# Nanobody edits at a loop and strand surface of a Gloeothece peptidase

A lysine in a surface loop marks this site on the target, Peptidase A2A (retrovirus RVP subgroup) from Gloeothece. Its long side chain offers a greasy stem and a charged tip, with leucine, proline, isoleucine and phenylalanine nearby. All structures and binding effects described here are computed predictions rather than laboratory measurements.

Target sequence: MEIYPYQYNQLTQQYLPIIEIKIRNLKNPDFEIKDLGILDTGSDITLIPFSVLSRLNTLTAKRKPIEFYGVGNKKTIGIAYRLAVSLDTGNFFKTIVYGCAEDDTQGIMIIGRNILNRFSITFDGINKQIIIND

Starting nanobody: QVQLVESGGGLVQAGGSLRLSCAASGSTSRIYAMGWYRQAPGKQRDFLAVILIDGITQYADSVKGRFTISRDNAKNTAYLQMNSLKVEDTAVYYCAAERDSDDDDVYWGQGTQVTVSS

Numbering is sequential along each chain and follows no antibody scheme. Each candidate carries edits to the binder and is compared with the working design, the best so far.

## 1. Y32D and I56L

Binder Y32, in CDR1, rests against that lysine, target K62, and hydrogen-bonds to the target's R63 backbone. I56, in CDR2, touches target P65 and I79. With Y32D and I56L logged, predicted affinity worsens sharply. The complex cannot be modelled reliably. Aspartate may be a poor substitute for a broad ring beside the lysine, though either edit could be responsible.

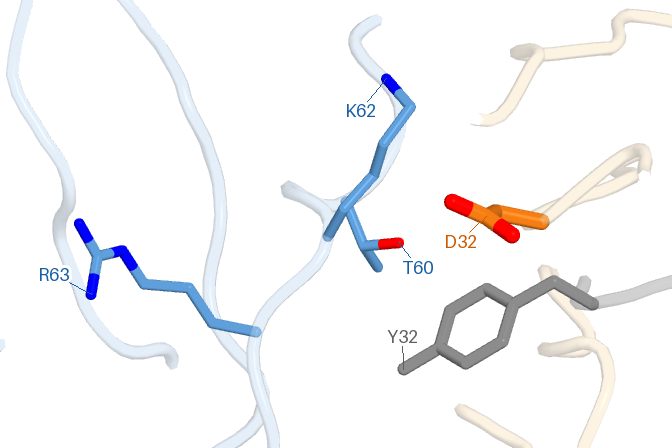
Y32D beside target T60, K62 and R63, with the old side chain gray, the new one orange and target residues blue. The close-ups each come from a single predicted structure, whose polar contacts are dashed; a bond that most other predictions lack is treated as absent in the text.

## 2. E98Q and R99Y

In CDR3, E98 contacts target L59, T60 and K62, hydrogen-bonding to T60 and its backbone, while R99 grazes K62. With E98Q and R99Y introduced, predicted affinity rises. Q98 keeps the T60 bonds, as suits an amide of glutamate's length. The backbones of binder Y99 and S101 bond to target K62, and binder D103 forms a salt bridge with target K27. The loop may be better seated, and both edits are carried forward.

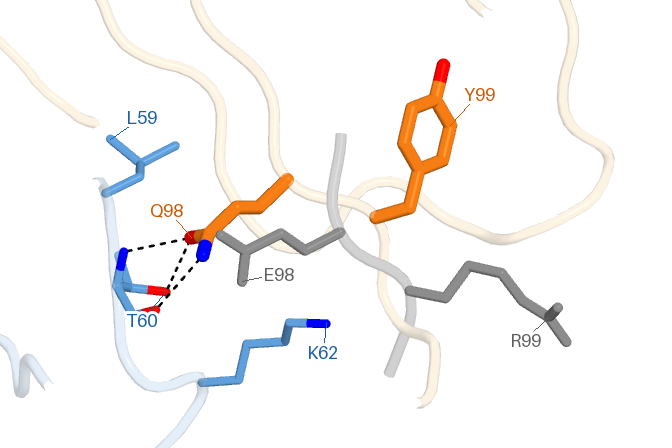
E98Q and R99Y near target L59, T60 and K62.

## 3. A33V and Q58Y

A33, in CDR1, touches target L59. Q58, in CDR2, lies against target F50 and I79 and bonds to the target backbone at I77 and G99. The verdict on A33V with Q58Y is strongly destabilizing for predicted binding. No dependable binding arrangement emerges. Valine may crowd L59, or tyrosine may fail to replace the amide's hydrogen bonds.

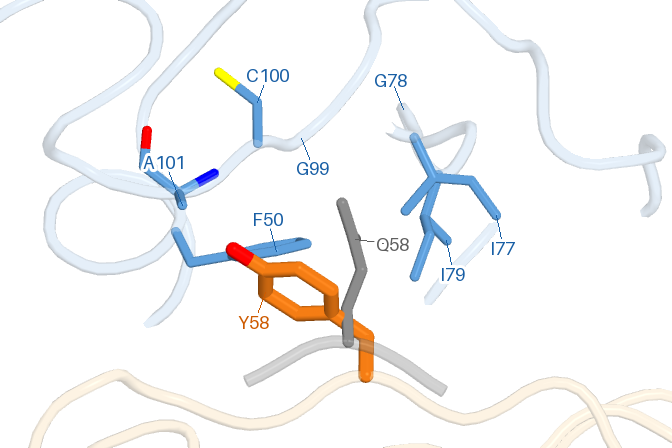
Q58Y among target F50, I77, I79 and G99.

## 4. Y99R and D102V

Binder Y99 bonds through its backbone to target K62, while D102, also in CDR3, has no lasting target contact. Judged against the working design, the predicted hold with Y99R and D102V is much firmer. The restored arginine keeps the backbone bond, and V102 remains free of steady contacts. Binder I56 and Q58 gain contact with target I77, and Q58 bonds to T76, while the bond from Y32 to target R63 disappears. The edited residues' contacts do not explain the gain, although a less acidic CDR3 might settle differently. Both edits enter the working design.

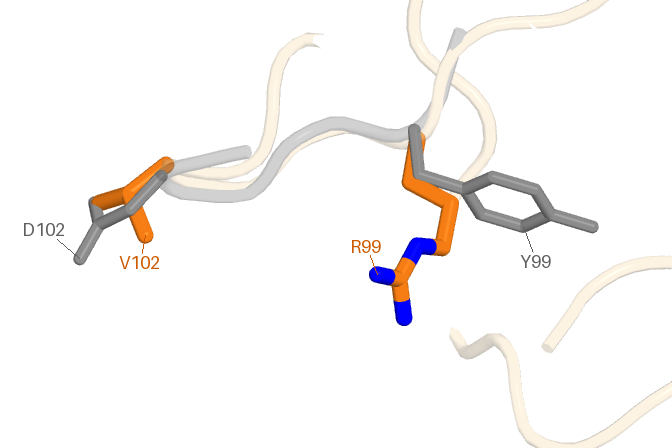
Y99R and D102V, with no target residue close enough to be drawn.

## 5. A33I and V106F

Binder A33 touches target L59, and V106, in CDR3, touches T58 and L59. Logging A33I and V106F gives much worse predicted affinity. The nanobody docks differently, with I33 against target P65 and F106 against K64 and P65. The added bulk probably does not fit around L59.

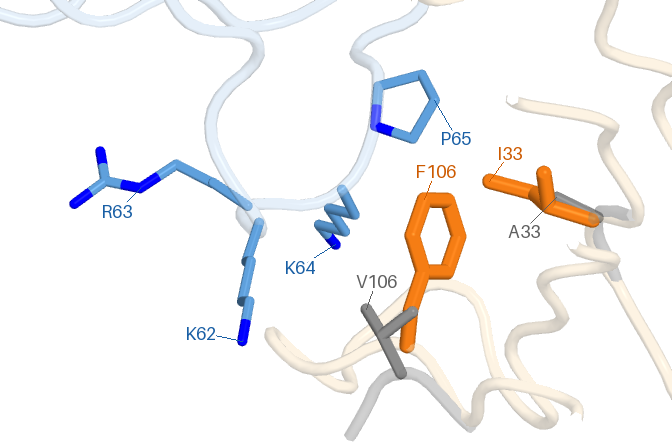
A33I and V106F near target K62, R63, K64 and P65, with the old binder laid onto the new pose.

## 6. Y32E and R99G

Both binder residues meet target K62, Y32 by packing and R99 through a backbone hydrogen bond. Once Y32E and R99G are introduced, predicted affinity falls steeply. The binder's placement becomes uncertain. As in candidate 1, an acid opposite the lysine may not make up for the ring, and glycine could also loosen CDR3.

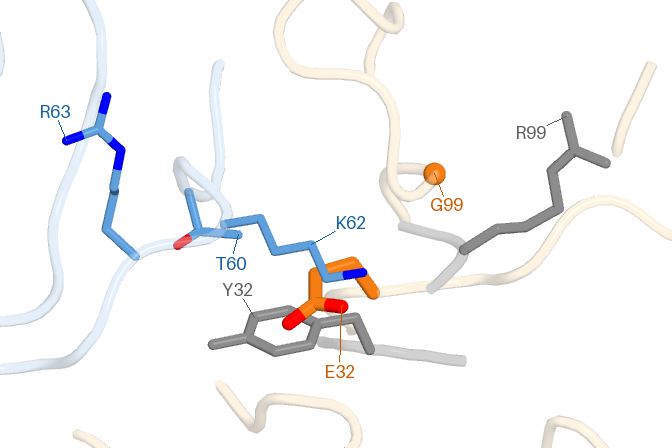
Y32E and R99G near target T60, K62 and R63.

## 7. I56T and R99K

Binder I56 lies against target P65 and I77, and the R99 backbone bonds to K62. Together, I56T and R99K are predicted to destabilize binding greatly. K99 keeps the backbone bond, and T56 touches target P65 and I79. Binder Y32 and Y37 gain bonds to the target backbone, but Q58 loses its bond to target T76 and its packing against I77. A weaker grip on that strand may explain the decline.

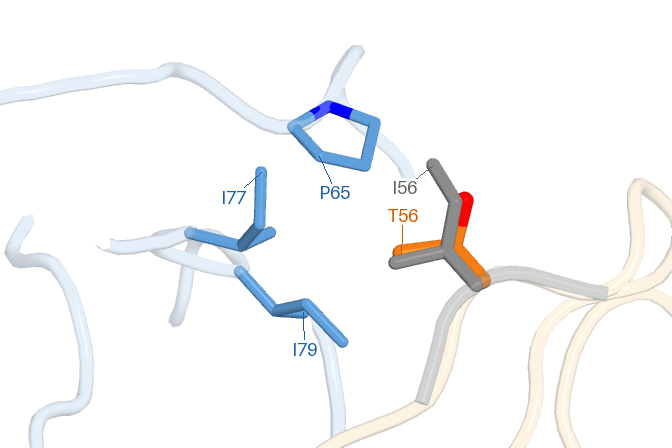
I56T beside target P65, I77 and I79.

## 8. Q58E and S101I

Binder Q58 contacts target F50, I77 and I79 and bonds to T76 and the I77 backbone. The S101 backbone, in CDR3, bonds to target K62. Against the working design, the predicted hold with Q58E and S101I is far looser. No credible complex is obtained. Glutamate lacks the amide's hydrogen-bond donor and brings charge to a greasy patch, while isoleucine may distort CDR3.

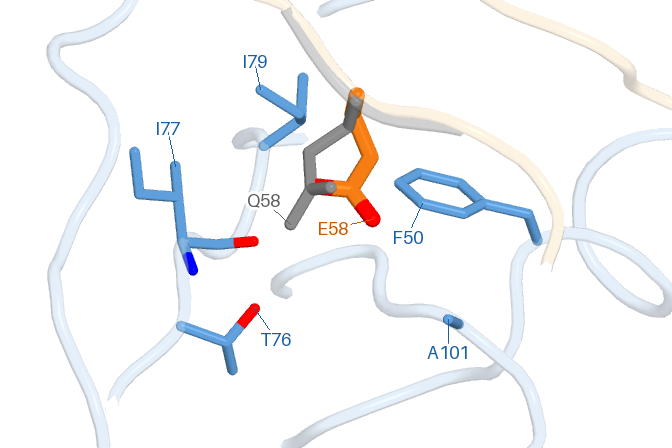
Q58E near target F50, T76, I77 and I79, with the variant laid onto the earlier design's pose.

## 9. A33L and A97L

Binder A33 sits against target L59, which A97, at the base of CDR3, only brushes. With A33L and A97L logged, predicted affinity worsens markedly. The docking is unresolved. Every enlargement of A33 has accompanied a large loss, suggesting tight space, although each came with another edit.

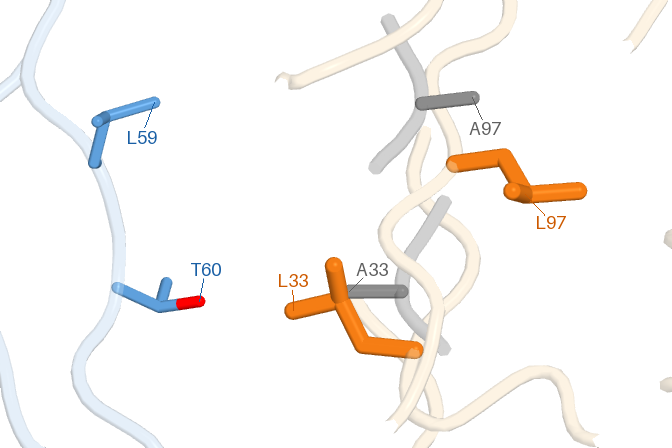
A33L and A97L beside target L59 and T60.

## 10. L52N and D104S

L52, in CDR2, touches target P65, and D104, in CDR3, forms a salt bridge with target K62. Introducing L52N and D104S makes predicted affinity fall substantially. The modelled binder finds no reliable position. Asparagine is a polar match for a nonpolar proline ring and serine cannot form a salt bridge, so either could contribute.

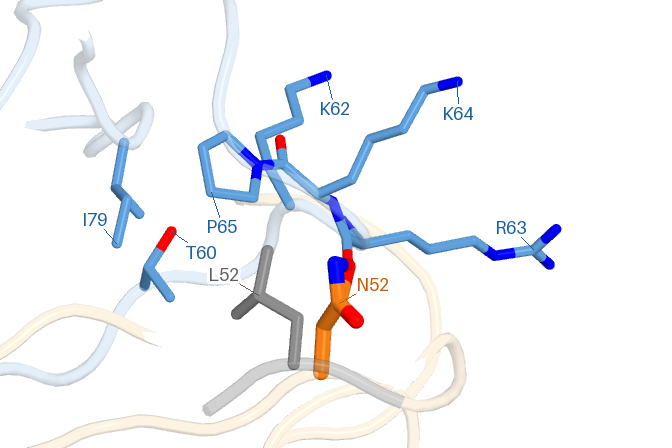
L52N near target K62, P65 and I79.

## 11. V50P and Q98Y

V50, in CDR2, skims target L59 and I79. Binder Q98 contacts target L59, T60 and K62 and hydrogen-bonds to T60. The computed verdict on V50P with Q98Y is heavily destabilizing for binding. The pose shifts, with binder P50 meeting target F50 and Y98 retaining only L59. Losing the T60 bonds is a plausible cause, and proline may also strain the binder's strand.

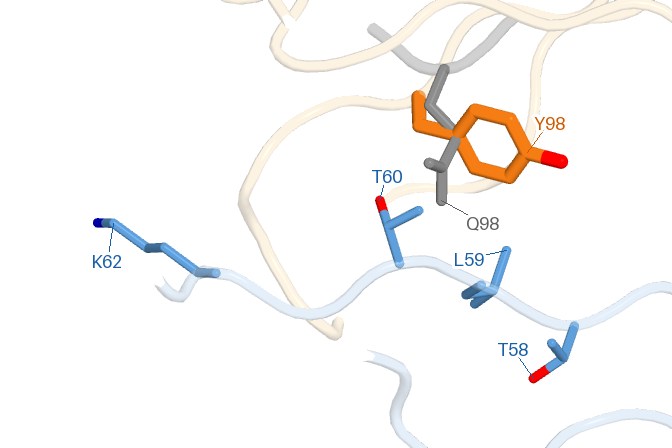
Q98Y beside target T58, L59, T60 and K62.

## 12. L52Y and D104H

Binder L52 rests on target P65, and D104 pairs with target K62. Relative to the working design, L52Y with D104H has a much looser predicted hold. The interface cannot be placed with confidence. Tyrosine may be too large beside P65, and histidine gives up the charge that complements the lysine.

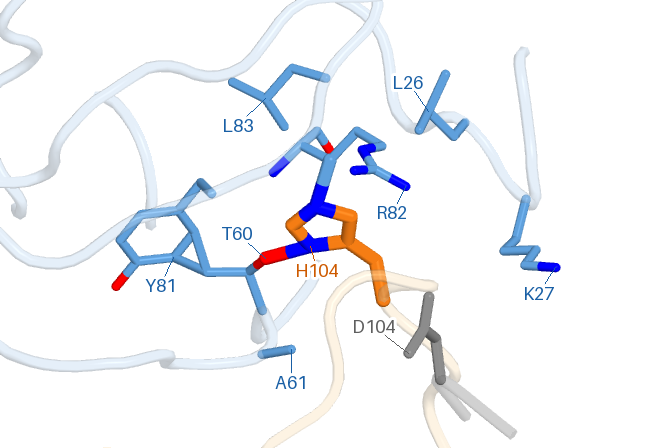
D104H near target K27, T60 and R82.

## 13. I56Y and D104Y

Binder I56 touches target P65 and I77, and D104 makes its salt bridge to K62. The pair I56Y and D104Y is logged with far worse predicted affinity. No trustworthy pose results. The rings may crowd the interface, and the repeated losses on replacing D104 hint that an acid suits these basic surroundings.

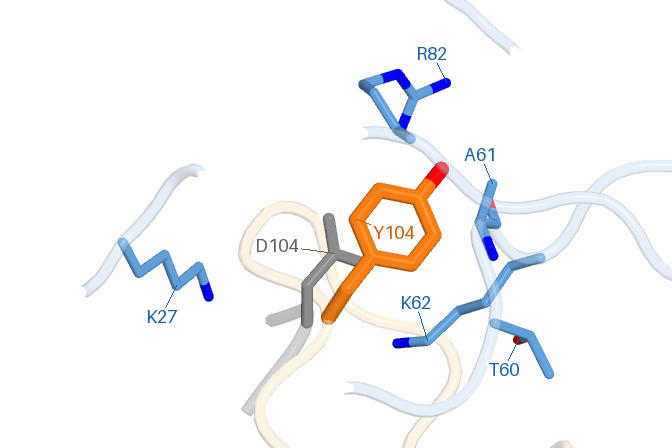
D104Y near target K27, K62 and R82, with the variant laid onto the earlier design's pose.

## 14. I56T and V106L

Binder I56 contacts target P65 and I77, while V106 contacts T58 and L59. With I56T and V106L introduced, predicted affinity rises. T56 keeps P65, L106 reaches target N57 as well as L59, and binder L52 regains target I79, although A33 and Y37 lose L59. Leucine may supply useful reach without phenylalanine's bulk. Since I56T also appears in candidate 7, R99K becomes the likelier culprit there, unless V106L compensates here. Both edits are carried forward.

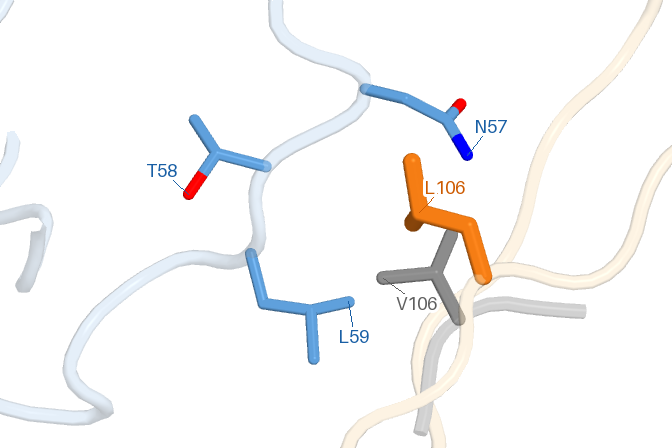
V106L beside target N57, T58 and L59.

## 15. Q58I and D105K

Binder Q58 lies against target F50, I77 and I79 and bonds to T76 and the I77 backbone. D105, in CDR3, lightly touches target K27 and L59. Q58I with D105K is predicted to destabilize binding. I58 preserves the packing but cannot make the hydrogen bonds, and K105 skims only L59. Nonpolar contact alone seems insufficient at position 58, though the charge reversal near target K27 may also cost something.

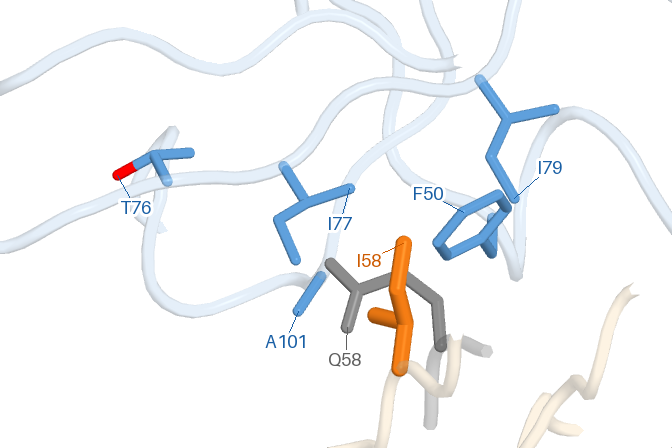
Q58I among target F50, T76, I77 and I79.

## The final design and what the target favors

Candidate 14 is the best overall, carrying I56T, E98Q, D102V and V106L. Its interface is modelled with confidence, and its predicted binding is far better than that of the starting nanobody.

Final sequence: QVQLVESGGGLVQAGGSLRLSCAASGSTSRIYAMGWYRQAPGKQRDFLAVILIDGTTQYADSVKGRFTISRDNAKNTAYLQMNSLKVEDTAVYYCAAQRDSVDDDLYWGQGTQVTVSS

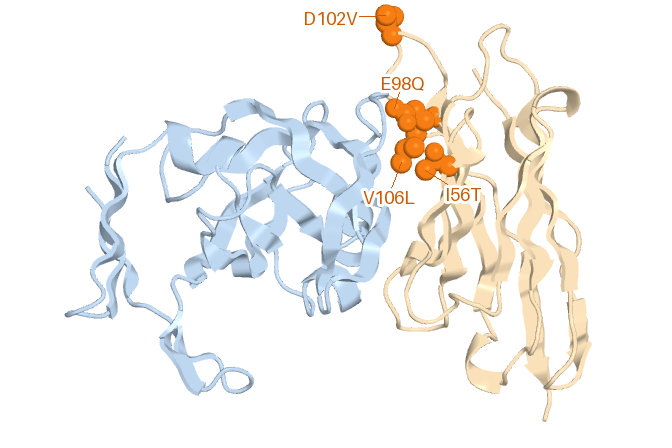
The whole final complex, with the target pale blue, the binder pale orange and side chains that differ from the start as orange spheres.

Because edits came in pairs, preferences at single positions remain inferences. The predictions favor glutamine at binder positions 58 and 98, where it combines packing with hydrogen bonds. Q58 covers target F50, I77 and I79 while bonding to T76 and the I77 backbone, and Q98 lies along L59 and K62 while bonding to T60. Target K62 is best met by the binder's Y32 ring and the backbones of R99 and S101.

Medium aliphatic side chains suit the nonpolar spots, with binder L52 on target P65 and I79 and L106 on N57 and L59. Threonine is accommodated at binder position 56 and valine at 102. An acid remains favored at 104, although D104 finally rests against target K27 and L59 without its salt bridge. The unedited framework residues Y37, Q44, F47, D61 and W108 complete the interface.

The predictions argue against enlarging binder A33, putting acids at 32, replacing either glutamine, exchanging R99 for glycine or lysine, and placing aromatic rings at 52, 56, 104 or 106.